# Mutating a nanobody against a Paenibacillus DUF3006 domain-containing protein

Target, the DUF3006 domain-containing protein from Paenibacillus: MRKGIIDRIEGEYAVIEFDGKTEDVLRSELPAEVKAGDTLVFGEGKVIIDTEATASRKEEIDSLMDELFEE

Starting nanobody, numbered sequentially along the chain: QVQLQESGGGLVMTGGSLRLSCAVSGRIDDNYAMAWFRQAPGKEREFVSGMSWSNDKTYSADSVKDRFTISRDKTKNTVYLQMNSLKPEDTAVYYCAALRFVPRTYDNKITIEPYWGQGTQVTVSS

In silico complex, binder last:
Amino acid sequence: MRKGIIDRIEGEYAVIEFDGKTEDVLRSELPAEVKAGDTLVFGEGKVIIDTEATASRKEEIDSLMDELFEE
Amino acid sequence: QVQLQESGGGLVMTGGSLRLSCAVSGRIDDNYAMAWFRQAPGKEREFVSGMSWSNDKTYSADSVKDRFTISRDKTKNTVYLQMNSLKPEDTAVYYCAALRFVPRTYDNKITIEPYWGQGTQVTVSS
């Protein structure tokens, strides 16, 4: 089981960060709805979006925006 | 790669209004904030107003809070700054910025990557 975060989508590829290093993965091998910032879990020939981790990271980003701009 | 081009600056009398535009080339996604900064001669660049790309939450410096409004048009990939009740103190070069928030798997750290426009001059005369 590997966890990755989509750094960006470039054409037919997603650039995914795994433990500090990036790999290019064909979008056809990923769920169709993937977006930059999504946390993915790879295992047993399947790829799924970790919706809890994805939401948790978005909340962290929103809090950082508040810190950066409000204070 | 994100590129930003500001427009709409110019000369305006005290009490007047201007609307700045920032055209964004490249992809903006929900992990971005857009912001306006300004820099007067001999001063450091300062925050003016910002907004999350994903949800209409906005932020403004106290000095402009009731006079300036940031907004965006996602279909045109463009950010705006409506500046009302302008004062001579508002004279500056205004910069659009895109701030990309990049989450990491290995340390729960979020890196902020800034992208800057070239600036547009606003001059408020008395």

All structures and binding changes here are computed predictions, with no measurement to confirm them.

## Trial 1: R100V + I110D

With R100V + I110D, the binder is predicted to bind far less tightly than the starting design. In the original CDR3, Arg100 forms a salt bridge with target Asp7, and Ile110 rests against target Glu60, Ile61 and Leu64. The variant cannot be placed reliably, but a carboxylate would plausibly suit that greasy, partly acidic patch poorly. The starting design remains the current lead.

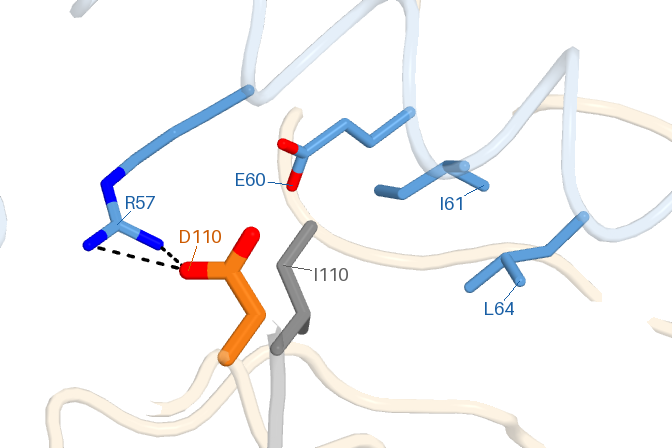
I110D, with the old side chain gray, the new one orange, and target Arg57, Glu60, Ile61 and Leu64 blue. Here and below, any dashes link polar atoms that lie close in one sampled model; the text counts only contacts that most of the models share.

## Trial 2: R104E + I112L

The computed outcome of R104E + I112L is a large loss of binding. Binder Arg104 makes a backbone hydrogen bond to target Arg57, while Ile112 only grazes target Leu68. No dependable model of the variant emerges. Reversing the charge near target Asp7 and Glu17 may be to blame.

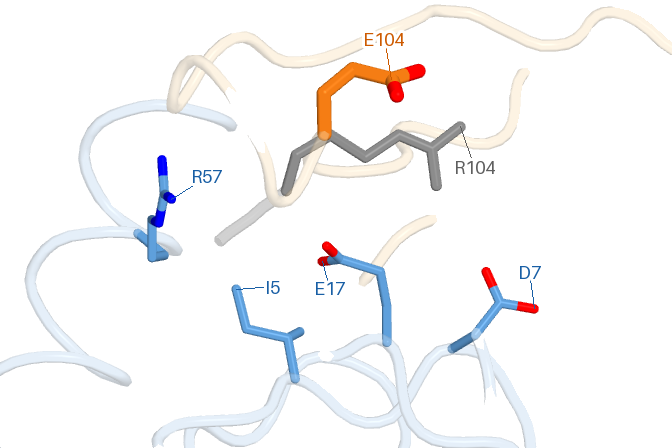
R104E, laid onto the earlier design's pose, with target Ile5, Asp7, Glu17 and Arg57.

## Trial 3: N31Y + I110F

According to the prediction, the N31Y + I110F variant binds far worse than the current lead. Both original residues contact target Ile61, and Asn31 in CDR1 also hydrogen-bonds to the backbone of target Ala36. Aromatic rings might crowd the target helix, although the variant's position is too uncertain to tell.

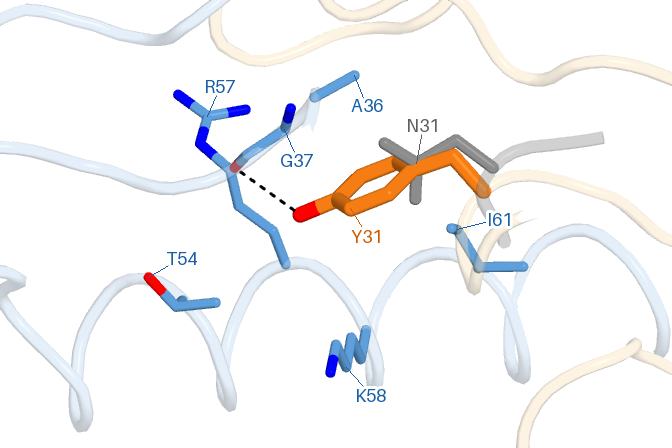
N31Y near target Ala36, Gly37, Arg57 and Ile61.

## Trial 4: A35Q + P103Y

For this binder, A35Q + P103Y is predicted to hinder binding severely. Gln35 still meets target Phe69, and Tyr103 keeps proline's contacts with target Ile5 and Arg57. Elsewhere, binder Asp29 gains target Ala36, but Asn31 leaves target Ile61, and Ser52 and Tyr59 leave target Met65. The added bulk may shift the binder against the helix.

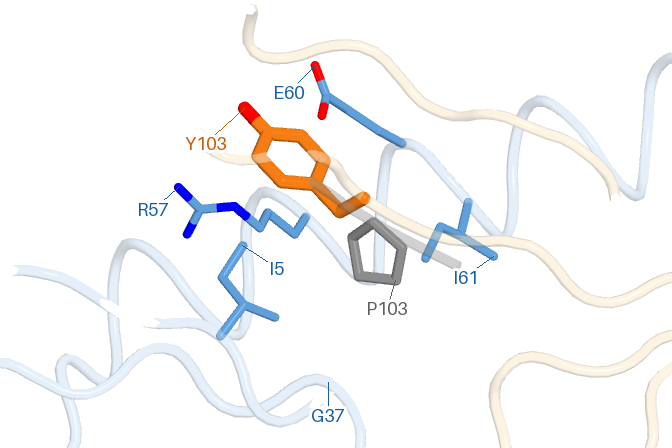
P103Y among target Ile5, Gly37, Arg57 and Ile61.

## Trial 5: S52I + F101M

After S52I + F101M, the binder is expected to show a large loss in affinity. Ser52 in CDR2 lies against target Met65, and Phe101 in CDR3 covers target Ile61, Leu64 and Met65. The variant has no convincing docked arrangement. Flexible methionine may replace the ring poorly, or branched isoleucine may not fit.

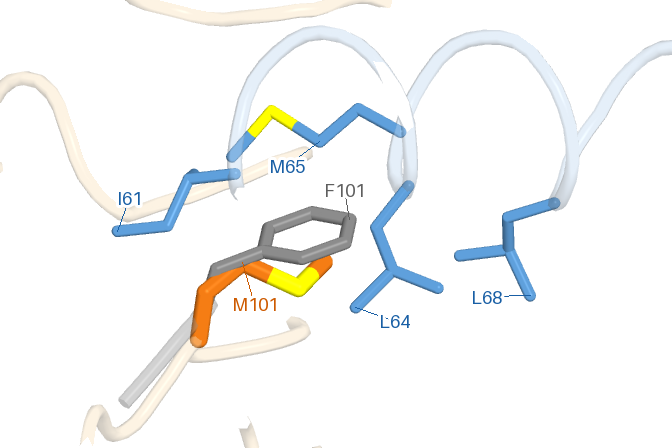
F101M facing target Ile61, Leu64, Met65 and Leu68.

## Trial 6: K57H + R104L

With K57H + R104L, the modelled binder holds the target much less tightly. Binder Lys57 forms salt bridges with target Asp66 and Glu70, whereas the shorter, mostly neutral histidine hardly reaches Asp66. Leu104 preserves the backbone bond to target Arg57. Both mutations remove positive charge facing an acidic target, which probably contributes.

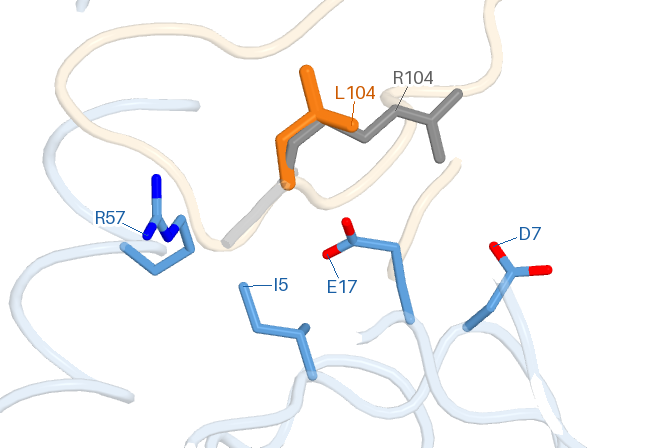
R104L beside target Ile5, Asp7, Glu17 and Arg57.

## Trial 7: R104L + I112V

The predicted outcome of R104L + I112V is a loss of binding. The backbone bond to target Arg57 and the glancing contact with target Leu68 both survive, so the direct contacts explain little. Binder Lys57 is intact here and the loss is milder than in trial 6, which suggests that its salt bridges matter.

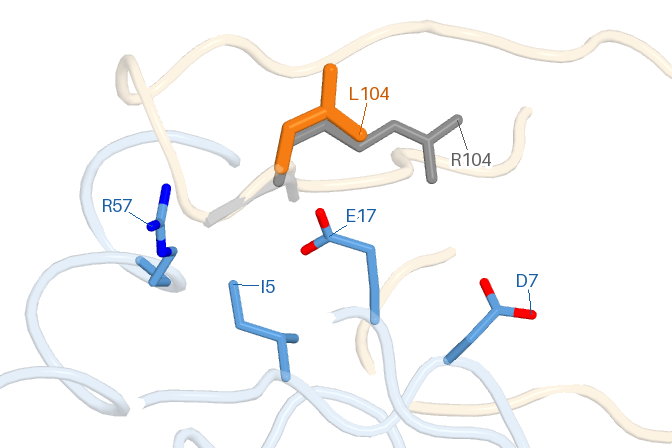
R104L with target Ile5, Asp7, Glu17 and Arg57 around it.

## Trial 8: N55D + Y106S

By the prediction, the N55D + Y106S variant binds worse than the current lead. Binder Tyr106 lies across target Glu17, Asp19 and Gly20, while serine only brushes Asp19. In CDR2, Asp55 loses asparagine's faint contact with target Asp62. Either the lost packing or the added negative charge could be responsible.

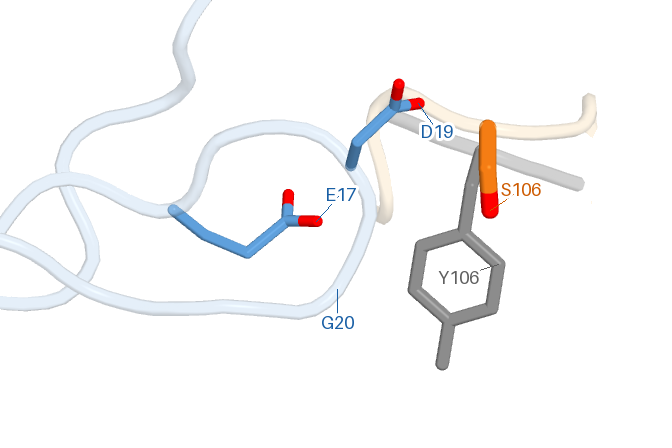
Y106S next to target Glu17, Asp19 and Gly20.

## Trial 9: Y106D + I112T

For this binder, Y106D + I112T hinders predicted binding. Asp106 gives up target Glu17, Asp19 and Gly20 and only skims target Arg57, while Thr112 has no lasting contact. The target's acidic residues plausibly repel the aspartate, though its effect is not isolated.

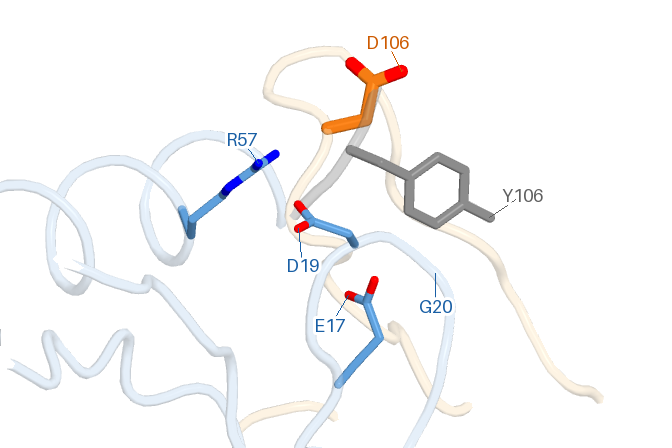
Y106D with target Glu17, Asp19, Gly20 and Arg57.

## Trial 10: S52D + N55L

After S52D + N55L, affinity is expected to fall below that of the current lead. Binder Asp52 keeps serine's contact with target Met65 but sits close to target Asp62, a likely source of repulsion. Leu55 finds no steady partner, so its hydrophobic surface seems to buy nothing.

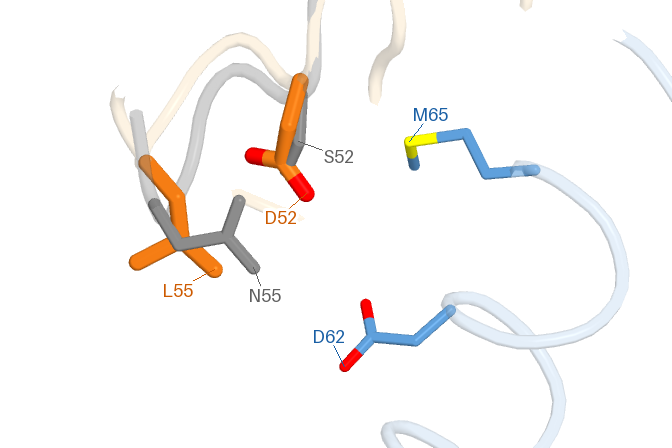
S52D + N55L near target Asp62 and Met65.

## Trial 11: L99W + V102N

With L99W + V102N, the binder is predicted to bind far less tightly. In CDR3, Leu99 sits against target Phe69, and Val102 just reaches target Asp7. The variant's placement is unresolved. Several binder residues already surround target Phe69, so tryptophan may be too large.

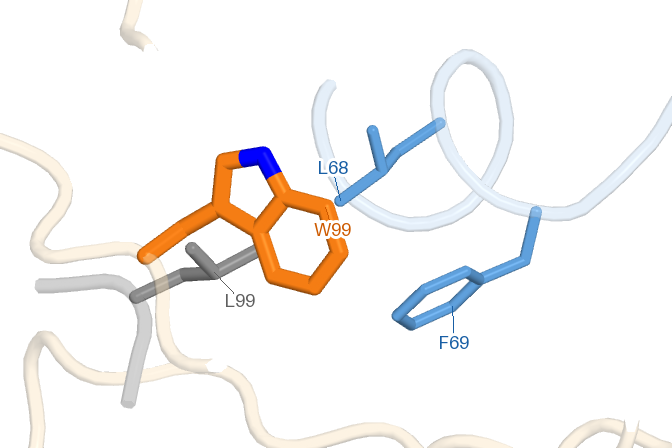
L99W beside target Leu68 and Phe69.

## Trial 12: F101W + T105D

The computed outcome of F101W + T105D is a large loss of binding. Binder Thr105 contacts target Gly4 and Ile5 and hydrogen-bonds to target Glu17 and the Asp19 backbone. Aspartate would bring like charges together there, and tryptophan might overfill the site of binder Phe101 on the helix. Without a trustworthy structure, both remain conjecture.

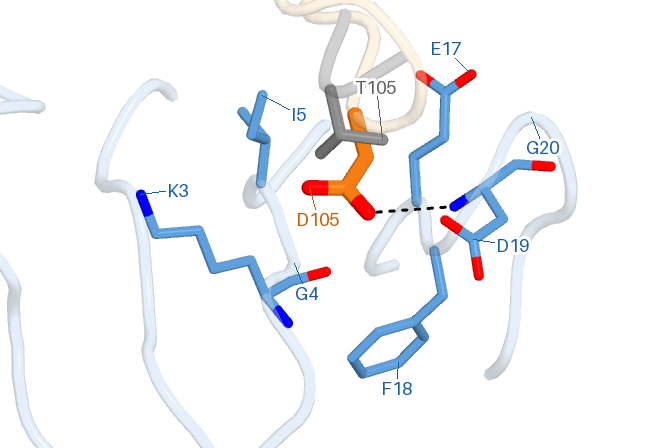
T105D among target Gly4, Ile5, Glu17 and Asp19.

## Trial 13: Y32W + A33F

According to the prediction, the Y32W + A33F variant binds better, and it becomes the current lead. In CDR1, Trp32 only grazes target Met65, as tyrosine did, while Phe33 offers target Met65 and Phe69 a ring in place of a methyl group. Binder Phe101 gains target Leu68 and Pro103 gains target Ile61, though binder Ala35 and Ser52 lose their packing. Fuller hydrophobic coverage by Phe33 is a reasonable explanation, but Trp32 could also contribute.

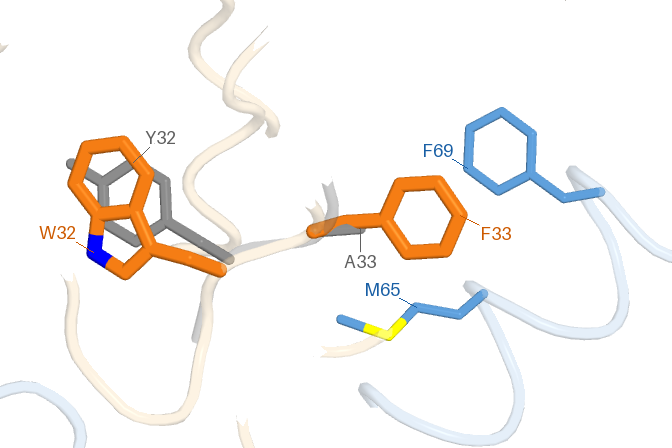
Y32W + A33F facing target Met65 and Phe69.

## Trial 14: R100Q + P103S

For this binder, R100Q + P103S is predicted to be about neutral, and the current lead stands. Gln100 keeps the hydrogen bond to the backbone of target Asp7, losing the salt bridge but also a like-charge approach to target Arg8. Those effects may cancel. Ser103 touches the target only lightly where proline packed, and new contacts from binder Arg27 to target Ile9 and Val34 may compensate.

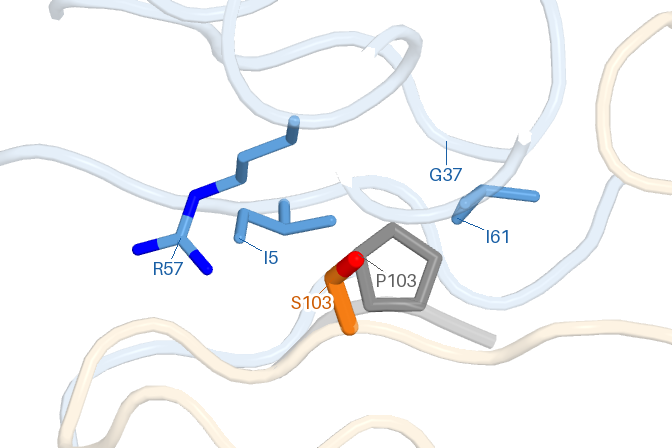
P103S with target Ile5, Gly37, Arg57 and Ile61.

## Trial 15: T105L + Y106A

After T105L + Y106A, the binder is expected to gain affinity, and both mutations join Y32W + A33F in the current lead. Leu105 gives up threonine's side-chain hydrogen bonds and lies along target Lys3, Gly4 and Ile5, keeping its backbone bond to target Glu17. Ala106 adds its own backbone bond to Glu17 and still contacts target Asp19. Together they seem to seat CDR3 better against the target's strands, with no need for the tyrosine ring.

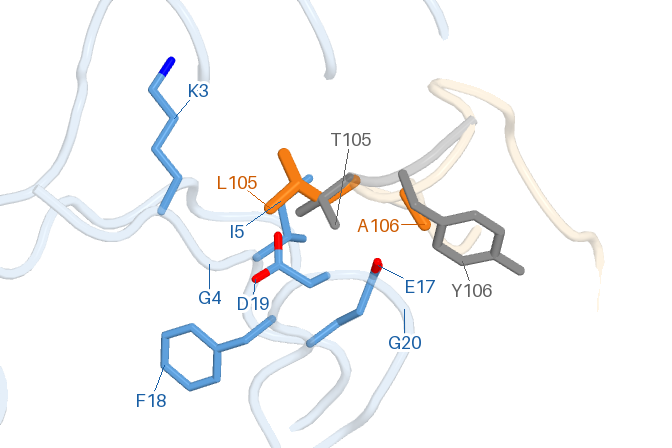
T105L + Y106A alongside target Lys3, Gly4, Ile5, Glu17 and Asp19.

## Trial 16: L99V + F101V

With L99V + F101V, the modelled binder holds the target far less tightly, so neither mutation is kept. Leu99 contacts target Phe69, and Phe101 spans target Ile61, Leu64, Met65 and Leu68. The variant yields no reliable complex, but valines are probably too short to cover this face.

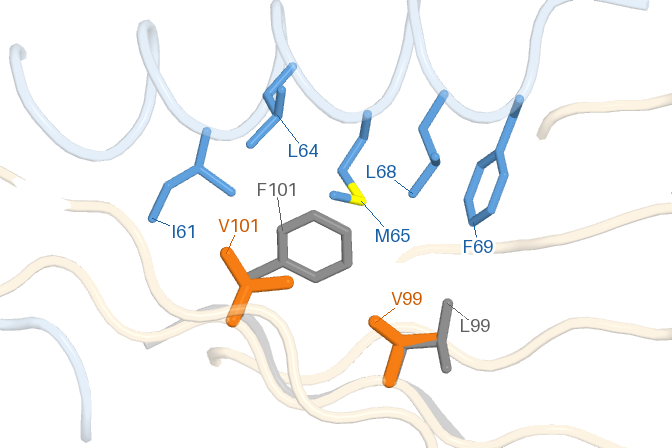
L99V + F101V opposite target Ile61, Leu64, Met65, Leu68 and Phe69.

## Trial 17: Y59H + A106H

The predicted outcome of Y59H + A106H is no real change in binding, and the current lead stays. In CDR2, His59 retains target Asp66 and Phe69 but loses Met65 and Glu70, and binder Lys57 loses its salt bridge to Glu70. His106 adds a side-chain hydrogen bond to target Glu17 and reaches target Gly20. The gains and losses may balance.

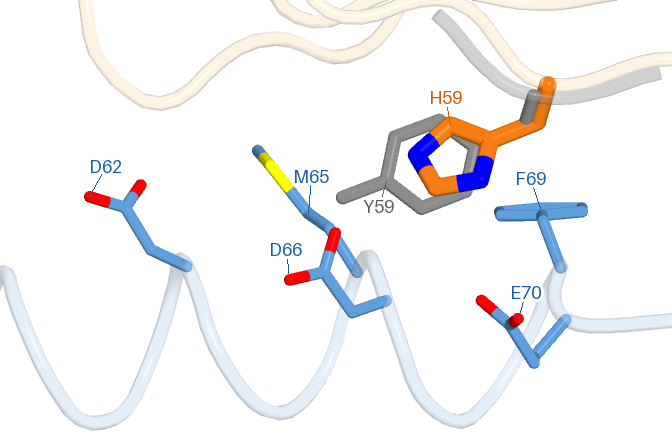
Y59H near target Met65, Asp66, Phe69 and Glu70.

## The final design and what the target wants

The best design carries Y32W + A33F + T105L + Y106A. It is predicted to bind far better than the starting nanobody, through a confidently modelled interface.

Final sequence: QVQLQESGGGLVMTGGSLRLSCAVSGRIDDNWFMAWFRQAPGKEREFVSGMSWSNDKTYSADSVKDRFTISRDKTKNTVYLQMNSLKPEDTAVYYCAALRFVPRLADNKITIEPYWGQGTQVTVSS

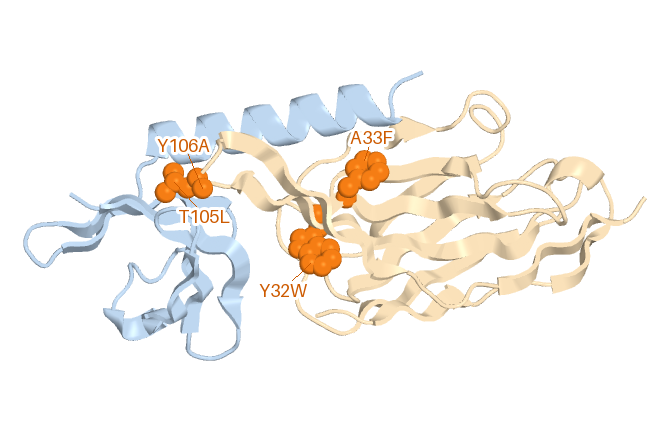
The final complex, with the target pale blue, the binder pale orange and the side chains that differ from the start as orange spheres.

The predictions favor generous hydrophobic coverage of the target's helical face at Ile61, Leu64, Met65, Leu68 and Phe69. The binder supplies it with aromatic Phe33, Phe47, Tyr59 and Phe101 and aliphatic Leu99 and Ile110, with Trp32 at the margin. Along the target's strands, the favored binder pairing is leucine at 105 and alanine at 106, both bonded through the backbone to target Glu17.

They also favor keeping binder Lys57 opposite target Asp66 and Glu70, and probably a positive residue at binder position 104. Binder positions 100 and 103 tolerate glutamine and serine together, as 59 and 106 tolerate histidines.

The changes to avoid appear to be new carboxylates near the target's acidic residues, resized side chains at binder positions 99 and 101, and charge or extra bulk at 110. Every mutation was tried as part of a pair, so these preferences for single positions remain inferences.